# Designing a nanobody against an OmpR family regulator

The target is a DNA-binding response regulator of the OmpR family from Paracoccaceae, possibly just one domain of it. The site combines a largely hydrophobic helical surface with a strand and nearby loops. Every structure and binding effect here is a computed estimate that experiments would have to confirm.

Target sequence: MWGSRSISPRSRRGSGLMCAGATAAGATEVGLGALRVDLAGRRVYGPGGEVRLTAREWAVLALLVAARGRVQSRAMLEDALYSFDEEIAGNAVEVYVSRLRGKLGADVIETRRGLGYLVR

Starting nanobody: QVQLVESGGGLVQPGGSLRLSCAASRSISSVVEYGWYRQAPGKERESVASHIYDVIINYADSVKGRFTISRDNAKNTVYLQMNSLKPEDTAVYYCTTREPGRRSGSWGQGTQVTVSS

Co-folded model of the target and the binder:
Amino acid sequence: MWGSRSISPRSRRGSGLMCAGATAAGATEVGLGALRVDLAGRRVYGPGGEVRLTAREWAVLALLVAARGRVQSRAMLEDALYSFDEEIAGNAVEVYVSRLRGKLGADVIETRRGLGYLVR
Amino acid sequence: QVQLVESGGGLVQPGGSLRLSCAASRSISSVVEYGWYRQAPGKERESVASHIYDVIINYADSVKGRFTISRDNAKNTVYLQMNSLKPEDTAVYYCTTREPGRRSGSWGQGTQVTVSS
């Protein structure tokens, strides 16, 4: 990942799981329509219970939720995805947004054409 | 280009604590990712802890609950608080940061941590 893609320690193992250790407050759960997003636990719950996300799907969602109400550019989201993949397709952000919509609801993420994405 | 200098390593007994610091030569407030790696003799370098945009925090399973990564943007410094140290934590610890638009990060020269009874 950083430095040398060939050694990709982050893609290998030992990291990327994630423990919370997040904020001391533990008030990391965010309501998003019918969803509850637990940033510390890396979990999201819909009306039918927990919705499982891949690490990359989680990364995109978490960044949007943390910036709720503000547009996050494609480039910013793409930069975060480089932490998970040694190579990403030019449309990778769009792919993960589409997967999130499929898992969480078509209206959960708003596209602002030419600017990026946001959640409310 | 940013230069990173680690400090705070040393010899400590099992169960002890250390806090590593990583001083950056310029502002780190805009980095996409900052983190810590370690490499023990004869082993591959492994990620210990990382932050992506201060939103996504990753820890190696072997350090969860014992290590905490953080930063102080005013001091341009990244930290790794290491508690309940074990002999298996003995390694050279490296600080890294990655700028927007880059696939590769900058690395420090490392600081030795030795946990020995």
């Amino acid at each position: 990942m950083w430095g040398s893609r060939s050694i990709s320690p982050r893609s290998r193992r030992g990291s990327g799981l994630m423990c919370a250790g997040a904020t001391a407050a533990g008030a990391t759960e965010v309501g998003l329509g019918a969803l509850r997003v637990d940033l510390a636990g890396r979990r999201v719950y819909g009306p039918g219970g927990e919705v499982r996300l891949t690490a990359r799907e989680w990364a995109v969602l978490a960044l949007l939720v943390a910036a709720r109400g503000r547009v996050q550019s494609r480039a910013m989201l793409e930069d975060a995805l480089y932490s998970f993949d040694e190579e990403i397709a030019g449309n990778a952000v769009e792919v993960y947004v589409s997967r999130l919509r499929g898992k969480l609801g078509a209206d959960v993420i708003e596209t602002r054409r030419g600017l990026g994405y946001l959640v409310r | 280009q940013v230069q990173l200098v680690e400090s705070g390593g040393g010899l400590v007994q099992p169960g002890g604590s250390l806090r590593l610091s990583c001083a950056a030569s310029r502002s780190i407030s805009s980095v996409v990712e900052y983190g810590w790696y370690r490499q023990a003799p004869g082993k591959e370098r492994e990620s210990v802890a990382s932050h992506i945009y201060d939103v996504i925090i990753n820890y190696a399973d072997s350090v969860k609950g014992r290590f905490t990564i953080s930063r102080d943007n005013a001091k341009n410094t990244v930290y790794l608080q290491m508690n309940s140290l074990k002999p298996e934590d003995t390694a050279v610890y490296y600080c890294t940061t990655r700028e927007p638009g880059r696939r590769s990060g900058s690395w420090g020269q490392g600081t030795q941590v030795t946990v020995s009874s």

Numbering runs sequentially along each chain, without an antibody scheme. All changes are to the binder, and each design is made from and compared with the best design so far.

Initially, the binder's CDR2 loop lies against the target's helices and reaches its strand at Arg42, while CDR1 and CDR3 gather around target Asp79, Tyr82 and Ser83.

## Polar contacts and their surroundings

Q: Do Glu33→Phe and Asn58→Tyr weaken or strengthen the association with the target?

A: They greatly weaken it in the prediction. Glu33 in CDR1 hydrogen-bonds to target Ser83, and Asn58 in CDR2 to target Arg42. With both replaced, no reliable pose emerges. Bulky rings may suit these polar spots poorly, though either could be responsible.

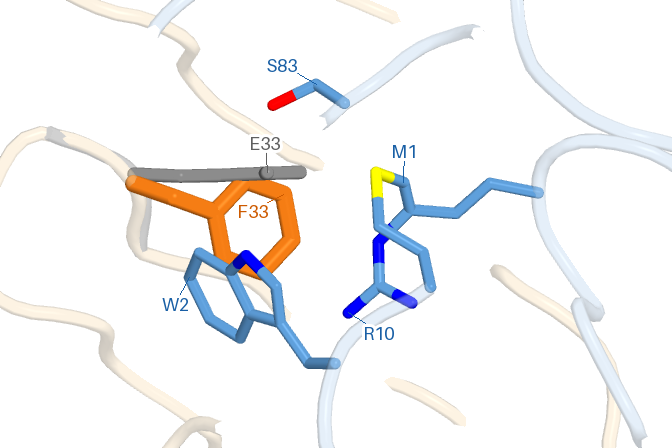
Glu33→Phe on the earlier pose near target Trp2, Arg10 and Ser83, with the old side chain gray, the new one orange and target residues blue. Each close-up shows one of several predicted models, with close polar atoms joined by dashes; the text follows the consensus of the predictions, so the two can differ.

Q: What do His51→Asp and Ser104→Asn do to binding?

A: They enhance predicted binding, and both are carried forward. The pose shifts, but neither position 51 in CDR2 nor 104 in CDR3 touches the target steadily, before or after. The contacts do not explain the gain.

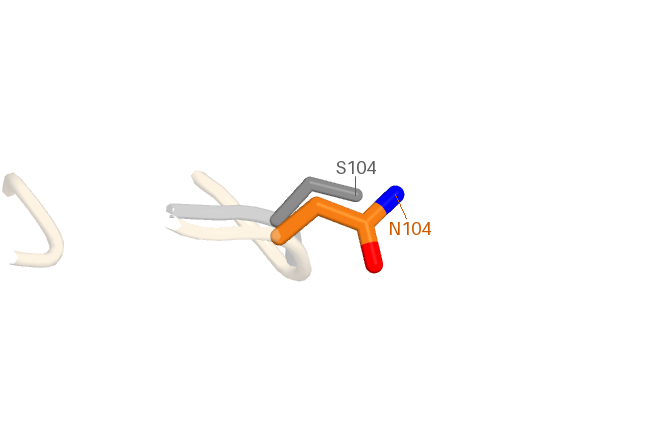
Ser104→Asn, with no target residue close enough to draw.

Q: How is binding affected by Glu33→Gln and Tyr53→Asp?

A: Very negatively, in the model, which finds no dependable pose. Tyr53 in CDR2 rests against target Leu63, Met76 and Ala80, a greasy patch where a small, charged aspartate is probably unwelcome. The simultaneous loss of Glu33's charge may also contribute.

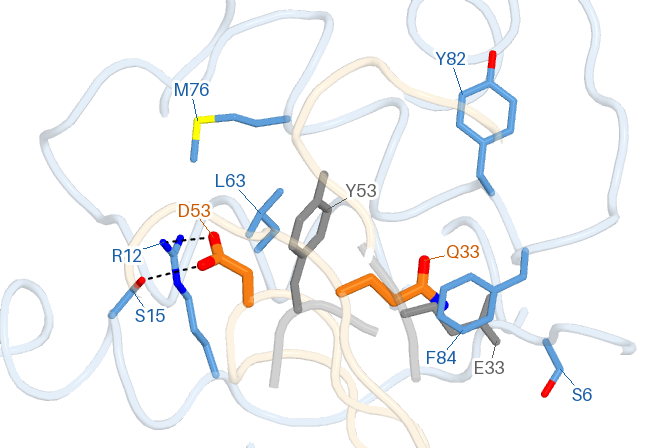
Tyr53→Asp and Glu33→Gln, with target residues including Leu63, Met76 and Phe84.

## CDR3 and CDR1 around target Asp79

Q: Could Arg98→Tyr and Pro100→Ile cost the binder some of its grip?

A: Yes, the predicted grip loosens sharply, leaving the pose uncertain. Arg98 in CDR3 hydrogen-bonds to the target's Asp79 backbone and Ser83 and lies against its Tyr82, whereas Pro100 only grazes target Asp79. Tyrosine probably cannot reproduce arginine's bonds, and losing proline may also relax the loop.

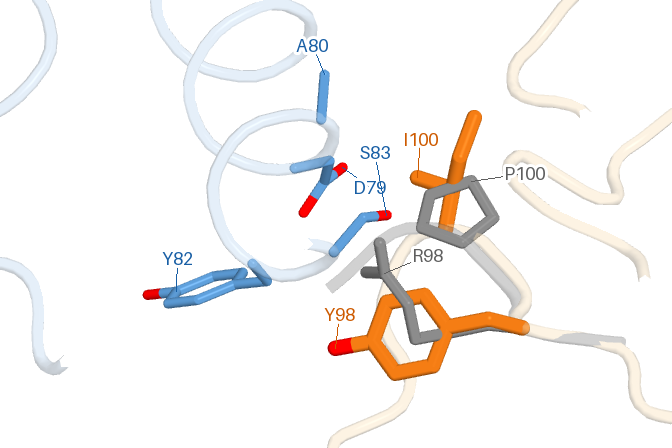
Arg98→Tyr and Pro100→Ile on the earlier pose, near target Asp79, Tyr82 and Ser83.

Q: Do Arg98→Thr and Gly101→Val weaken or strengthen the association?

A: They are predicted to weaken it severely, and no convincing pose remains. Threonine is likely too short to span Arg98's partners. Gly101 bonds to target Asp79 through its backbone, and a branched valine might hinder that approach.

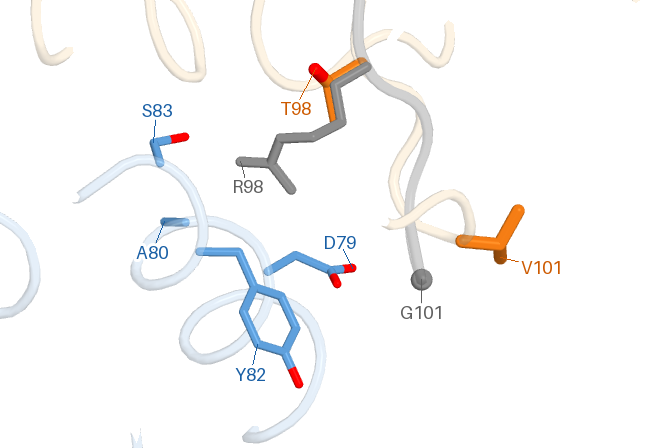
Gly101→Val and Arg98→Thr on the earlier pose, near target Asp79, Tyr82 and Ser83.

Q: What do Val32→Leu and Asp51→Tyr do to binding?

A: They badly impair modelled binding. Val32 in CDR1 sits against target Asp79, while Asp51 has no steady partner. Both replacements are larger, so crowding could explain why the variant cannot be placed reliably.

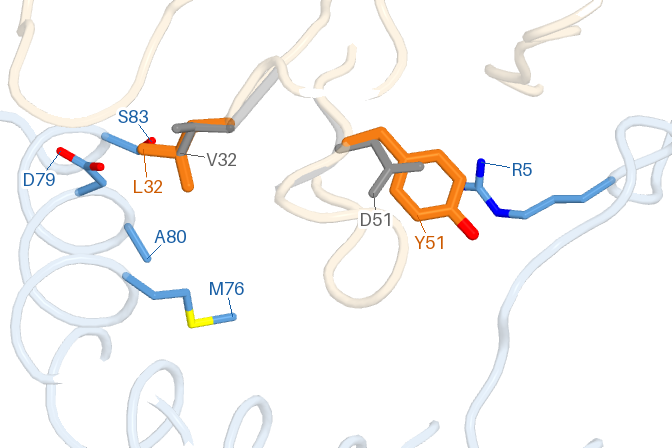
Val32→Leu and Asp51→Tyr on the earlier pose, near target Met76, Asp79 and Ser83.

## CDR2 beside the target's strand

Q: How is binding affected by Asn58→Asp?

A: It isn't, really, according to the prediction, so the change is not kept. In a different pose, the hydrogen bond to target Arg42 becomes a salt bridge. Pairing charges may gain little here because both must give up contact with water.

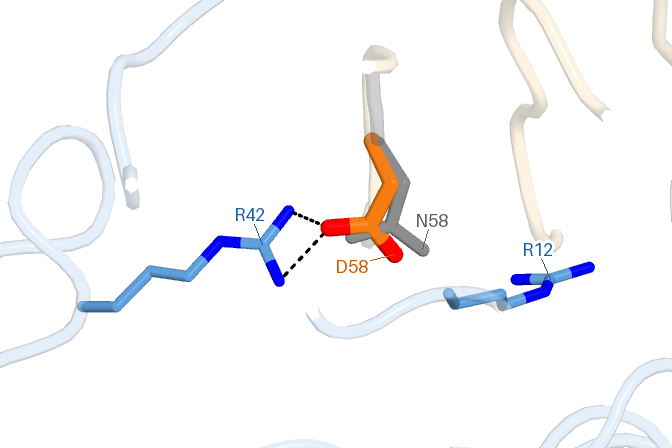
Asn58→Asp with target Arg12 and Arg42.

Q: Could Asn58→Ser and Asn104→Lys cost the binder some of its grip?

A: No, the predicted grip tightens, and this becomes the best design so far. Serine's hydroxyl preserves the hydrogen bond to target Arg42, and position 104 still has no steady partner. The pose differs, but the contacts do not reveal which change helps.

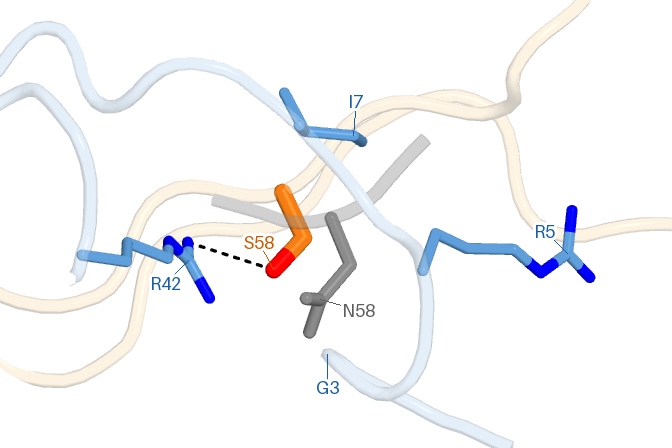
Asn58→Ser with target Gly3, Arg5, Ile7 and Arg42.

## CDR2 on the helices, and positions nearby

Q: Do Asp54→Ala and Ile56→Pro weaken or strengthen the association?

A: They weaken it greatly in the model, with no trustworthy pose. Ile56 covers target Ala59 and Leu63, and proline could both shrink that hydrophobic contact and bend the backbone. Asp54 has no steady target contact but might help shape the loop.

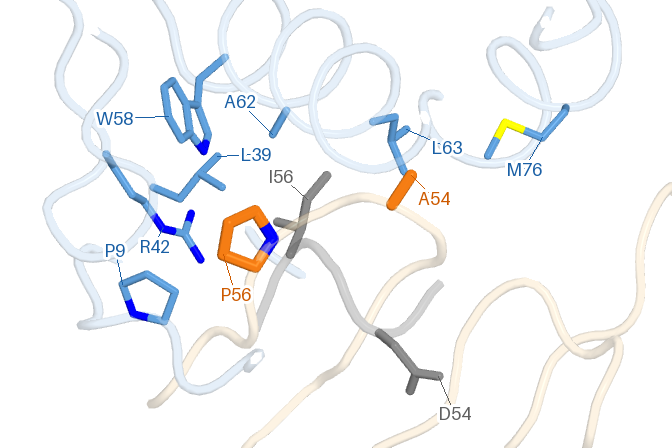
Ile56→Pro and Asp54→Ala on the earlier pose, near target Arg42, Ala62 and Leu63.

Q: What do Val55→Ala and Ile56→Phe do to binding?

A: They strongly impair predicted binding, and the pose becomes unreliable. Val55 nestles against target Ala62, Leu63 and Ala66, next to Ile56. One side chain shrinks and the other grows, both staying nonpolar, which suggests that shape matters on this surface.

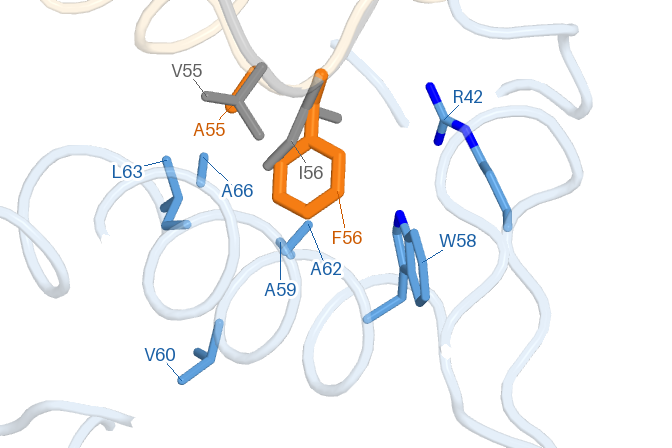
Ile56→Phe and Val55→Ala on the earlier pose, near target Ala59, Ala62, Leu63 and Ala66.

Q: How is binding affected by Ile52→Pro and Tyr59→Leu?

A: Very negatively, by prediction, with no credible pose. Ile52 fits against target Ala80, Ser83 and Phe84, while the binder's Tyr59 makes no steady contact. Proline may disrupt that packing, though the leucine cannot be cleared of blame.

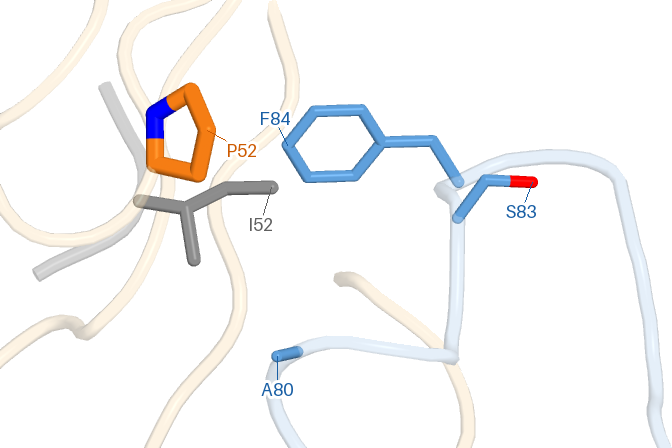
Ile52→Pro with target Ala80, Ser83 and Phe84.

Q: Could Val32→Ala and Tyr59→His cost the binder some of its grip?

A: Yes, the modelled grip loosens. In a different pose, Ala32 only brushes target Asp79, where valine sat snugly, and binder position 59 still lacks a steady partner. Reduced packing is a plausible cause, although the histidine could act indirectly.

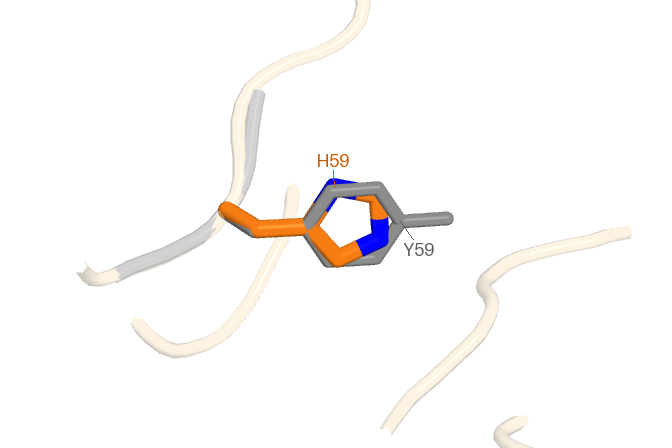
Tyr59→His, with no target residue near enough to show.

Q: Do Tyr59→Phe and Arg98→Tyr weaken or strengthen the association?

A: They are expected to weaken it drastically, and no pose is dependable. The first removes only a hydroxyl from a residue without steady target contact. Suspicion therefore falls on losing Arg98's hold on target Asp79, Tyr82 and Ser83.

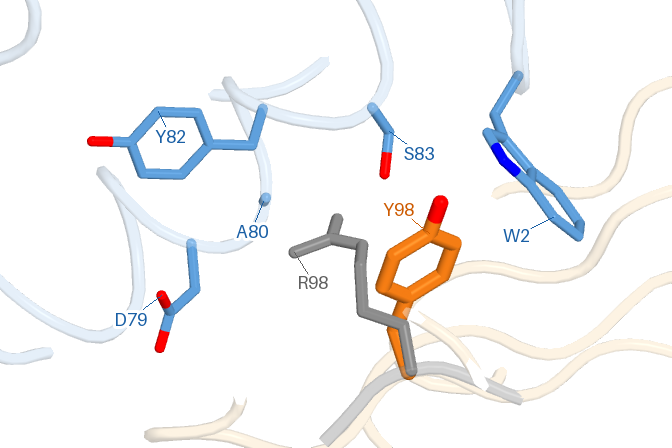
Arg98→Tyr on the earlier pose, near target Asp79, Tyr82 and Ser83.

## Around target Arg42, Ser83 and the adjoining helices

Q: What does Ser58→Val do to binding?

A: It leaves predicted binding about unchanged, so serine stays. The pose shifts, and nonpolar valine gives up the hydrogen bond to target Arg42 without finding another partner. That bond appears dispensable.

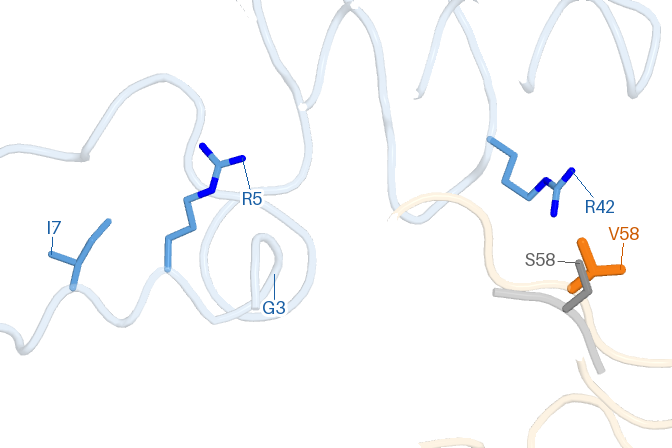
Ser58→Val with target Gly3, Arg5, Ile7 and Arg42.

Q: How is binding affected by Glu33→Gln and Ile57→Thr?

A: Very negatively, in the computed complex, which takes a different pose. Gln33 still hydrogen-bonds to target Ser83 and also presses against it, but loses the contact Glu33 now makes with target Trp2. Thr57 retains isoleucine's backbone bond to target Arg42. With both bonds intact, the loss may reflect the missing charge at 33 or a more polar 57.

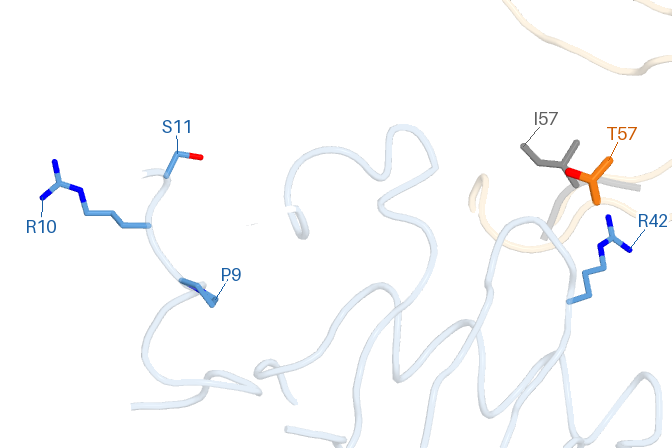
Ile57→Thr with target Pro9, Arg10, Ser11 and Arg42.

Q: Could Ile57→Leu and Arg98→Lys cost the binder some of its grip?

A: Yes, the predicted grip loosens greatly, and no reliable pose is found. Lysine keeps the charge but lacks the flat, branched tip that probably lets Arg98 bond to target Asp79 and Ser83 at once. Leucine might also disturb position 57's backbone bond to target Arg42.

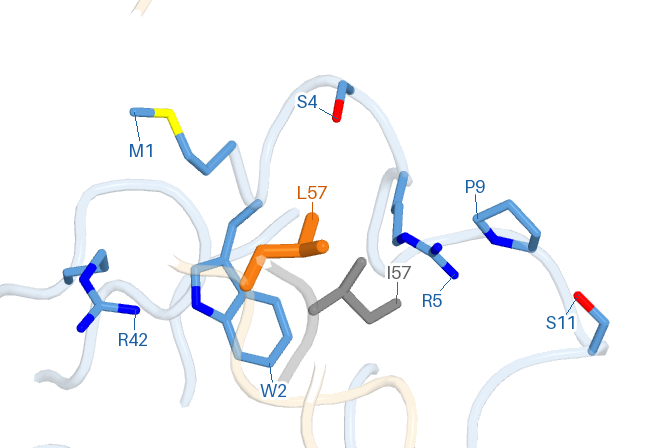
Ile57→Leu with target residues including Arg5, Pro9 and Arg42.

Q: Does Val55→Gly weaken or strengthen the association?

A: It weakens it severely in the model, enough on its own to leave the pose uncertain. Glycine offers no side chain to target Ala62, Leu63 and Ala66, and adds flexibility. Together with the alanine design, this suggests the patch needs valine's bulk.

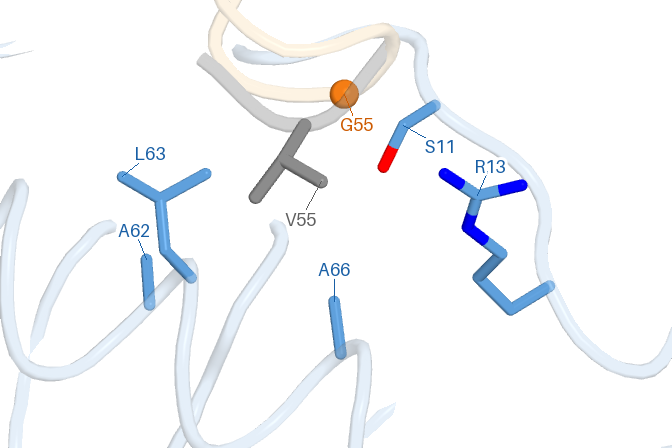
Val55→Gly on the earlier pose, near target Ala62, Leu63 and Ala66.

Q: What does Glu33→Val do to binding?

A: It sharply impairs predicted binding. In a different pose, valine lies against target Ser83 and Phe84, but the hydrogen bond to Ser83 and the contact with target Trp2 disappear. Since the glutamine designs also fare poorly, glutamate's charge may matter along with its reach.

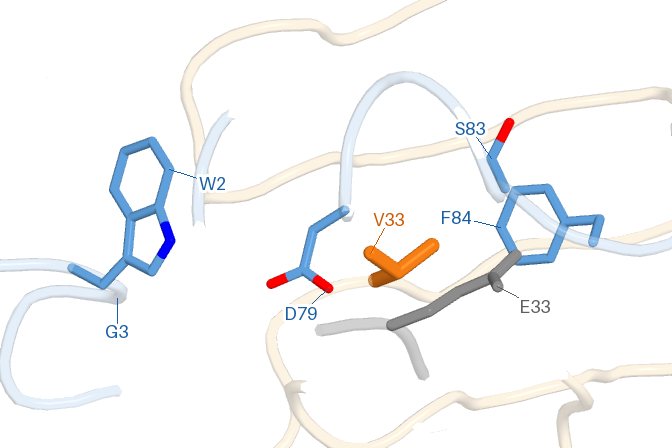
Glu33→Val with target Trp2, Asp79, Ser83 and Phe84.

Q: How is binding affected by Ile57→Pro?

A: Positively, in the prediction, and the change is kept. Proline retains the backbone bond to target Arg42 and adds packing against Ser6 and Ile7 in a target loop. The pose shifts, and the binder's Tyr53 loses contact with target Ala80. The new packing, perhaps with a stiffer CDR2, seems to outweigh that loss.

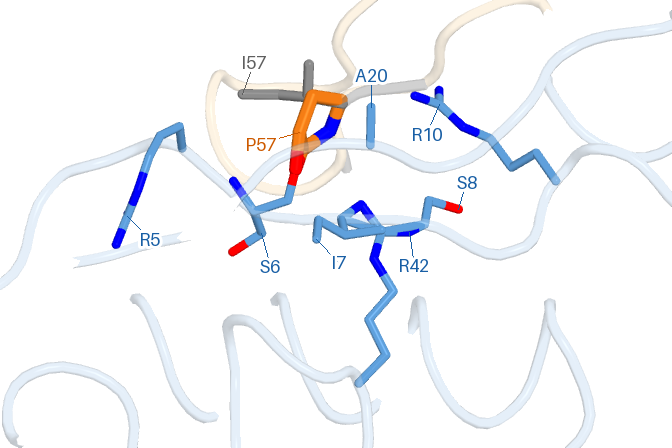
Ile57→Pro with target residues including Ser6, Ile7 and Arg42.

## The whole interface

The best design overall carries His51→Asp, Ile57→Pro, Asn58→Ser and Ser104→Lys, the last by way of asparagine. Its predicted binding is far better than the starting nanobody's, and its interface is modelled with confidence.

Final sequence: QVQLVESGGGLVQPGGSLRLSCAASRSISSVVEYGWYRQAPGKERESVASDIYDVIPSYADSVKGRFTISRDNAKNTVYLQMNSLKPEDTAVYYCTTREPGRRKGSWGQGTQVTVSS

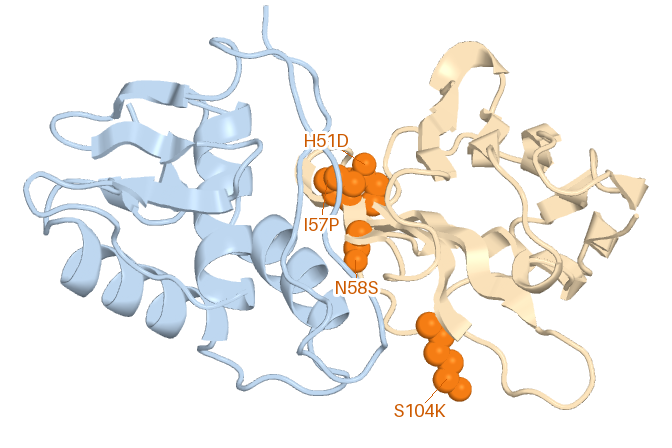
The final complex, with the target pale blue, the binder pale orange and side chains that differ from the start as orange spheres.

## What this target wants from a binder

The predictions favor a closely fitted hydrophobic CDR2. Binder Ile52 meets target Ala80, Ser83 and Phe84, while Val55 and Ile56 cover the patch around target Leu63. Binder Tyr53 adds a ring against target Leu63 and Met76, and a hydrogen bond to the latter's backbone. Proline is favored at 57, where it bonds through its backbone to target Arg42 and touches the nearby loop.

Around target Asp79, Tyr82 and Ser83, the predictions favor the binder's original residues: compact Val32, acidic Glu33, Arg98 with its paired hydrogen bonds, and Gly101 with its backbone bond. Binder Arg103, never varied, packs against and hydrogen-bonds to target Tyr82. Binder position 58 tolerates several small side chains, while Asp51 and Lys104 come from improved designs without touching the target steadily.

The clearest things to avoid, each tested alone, are stripping the side chain from binder position 55 and putting valine at 33. Paired changes also argue, less directly, against replacing Arg98 even with lysine, resizing Val32 or Ile56, charging position 53, or placing proline at 52 or 56.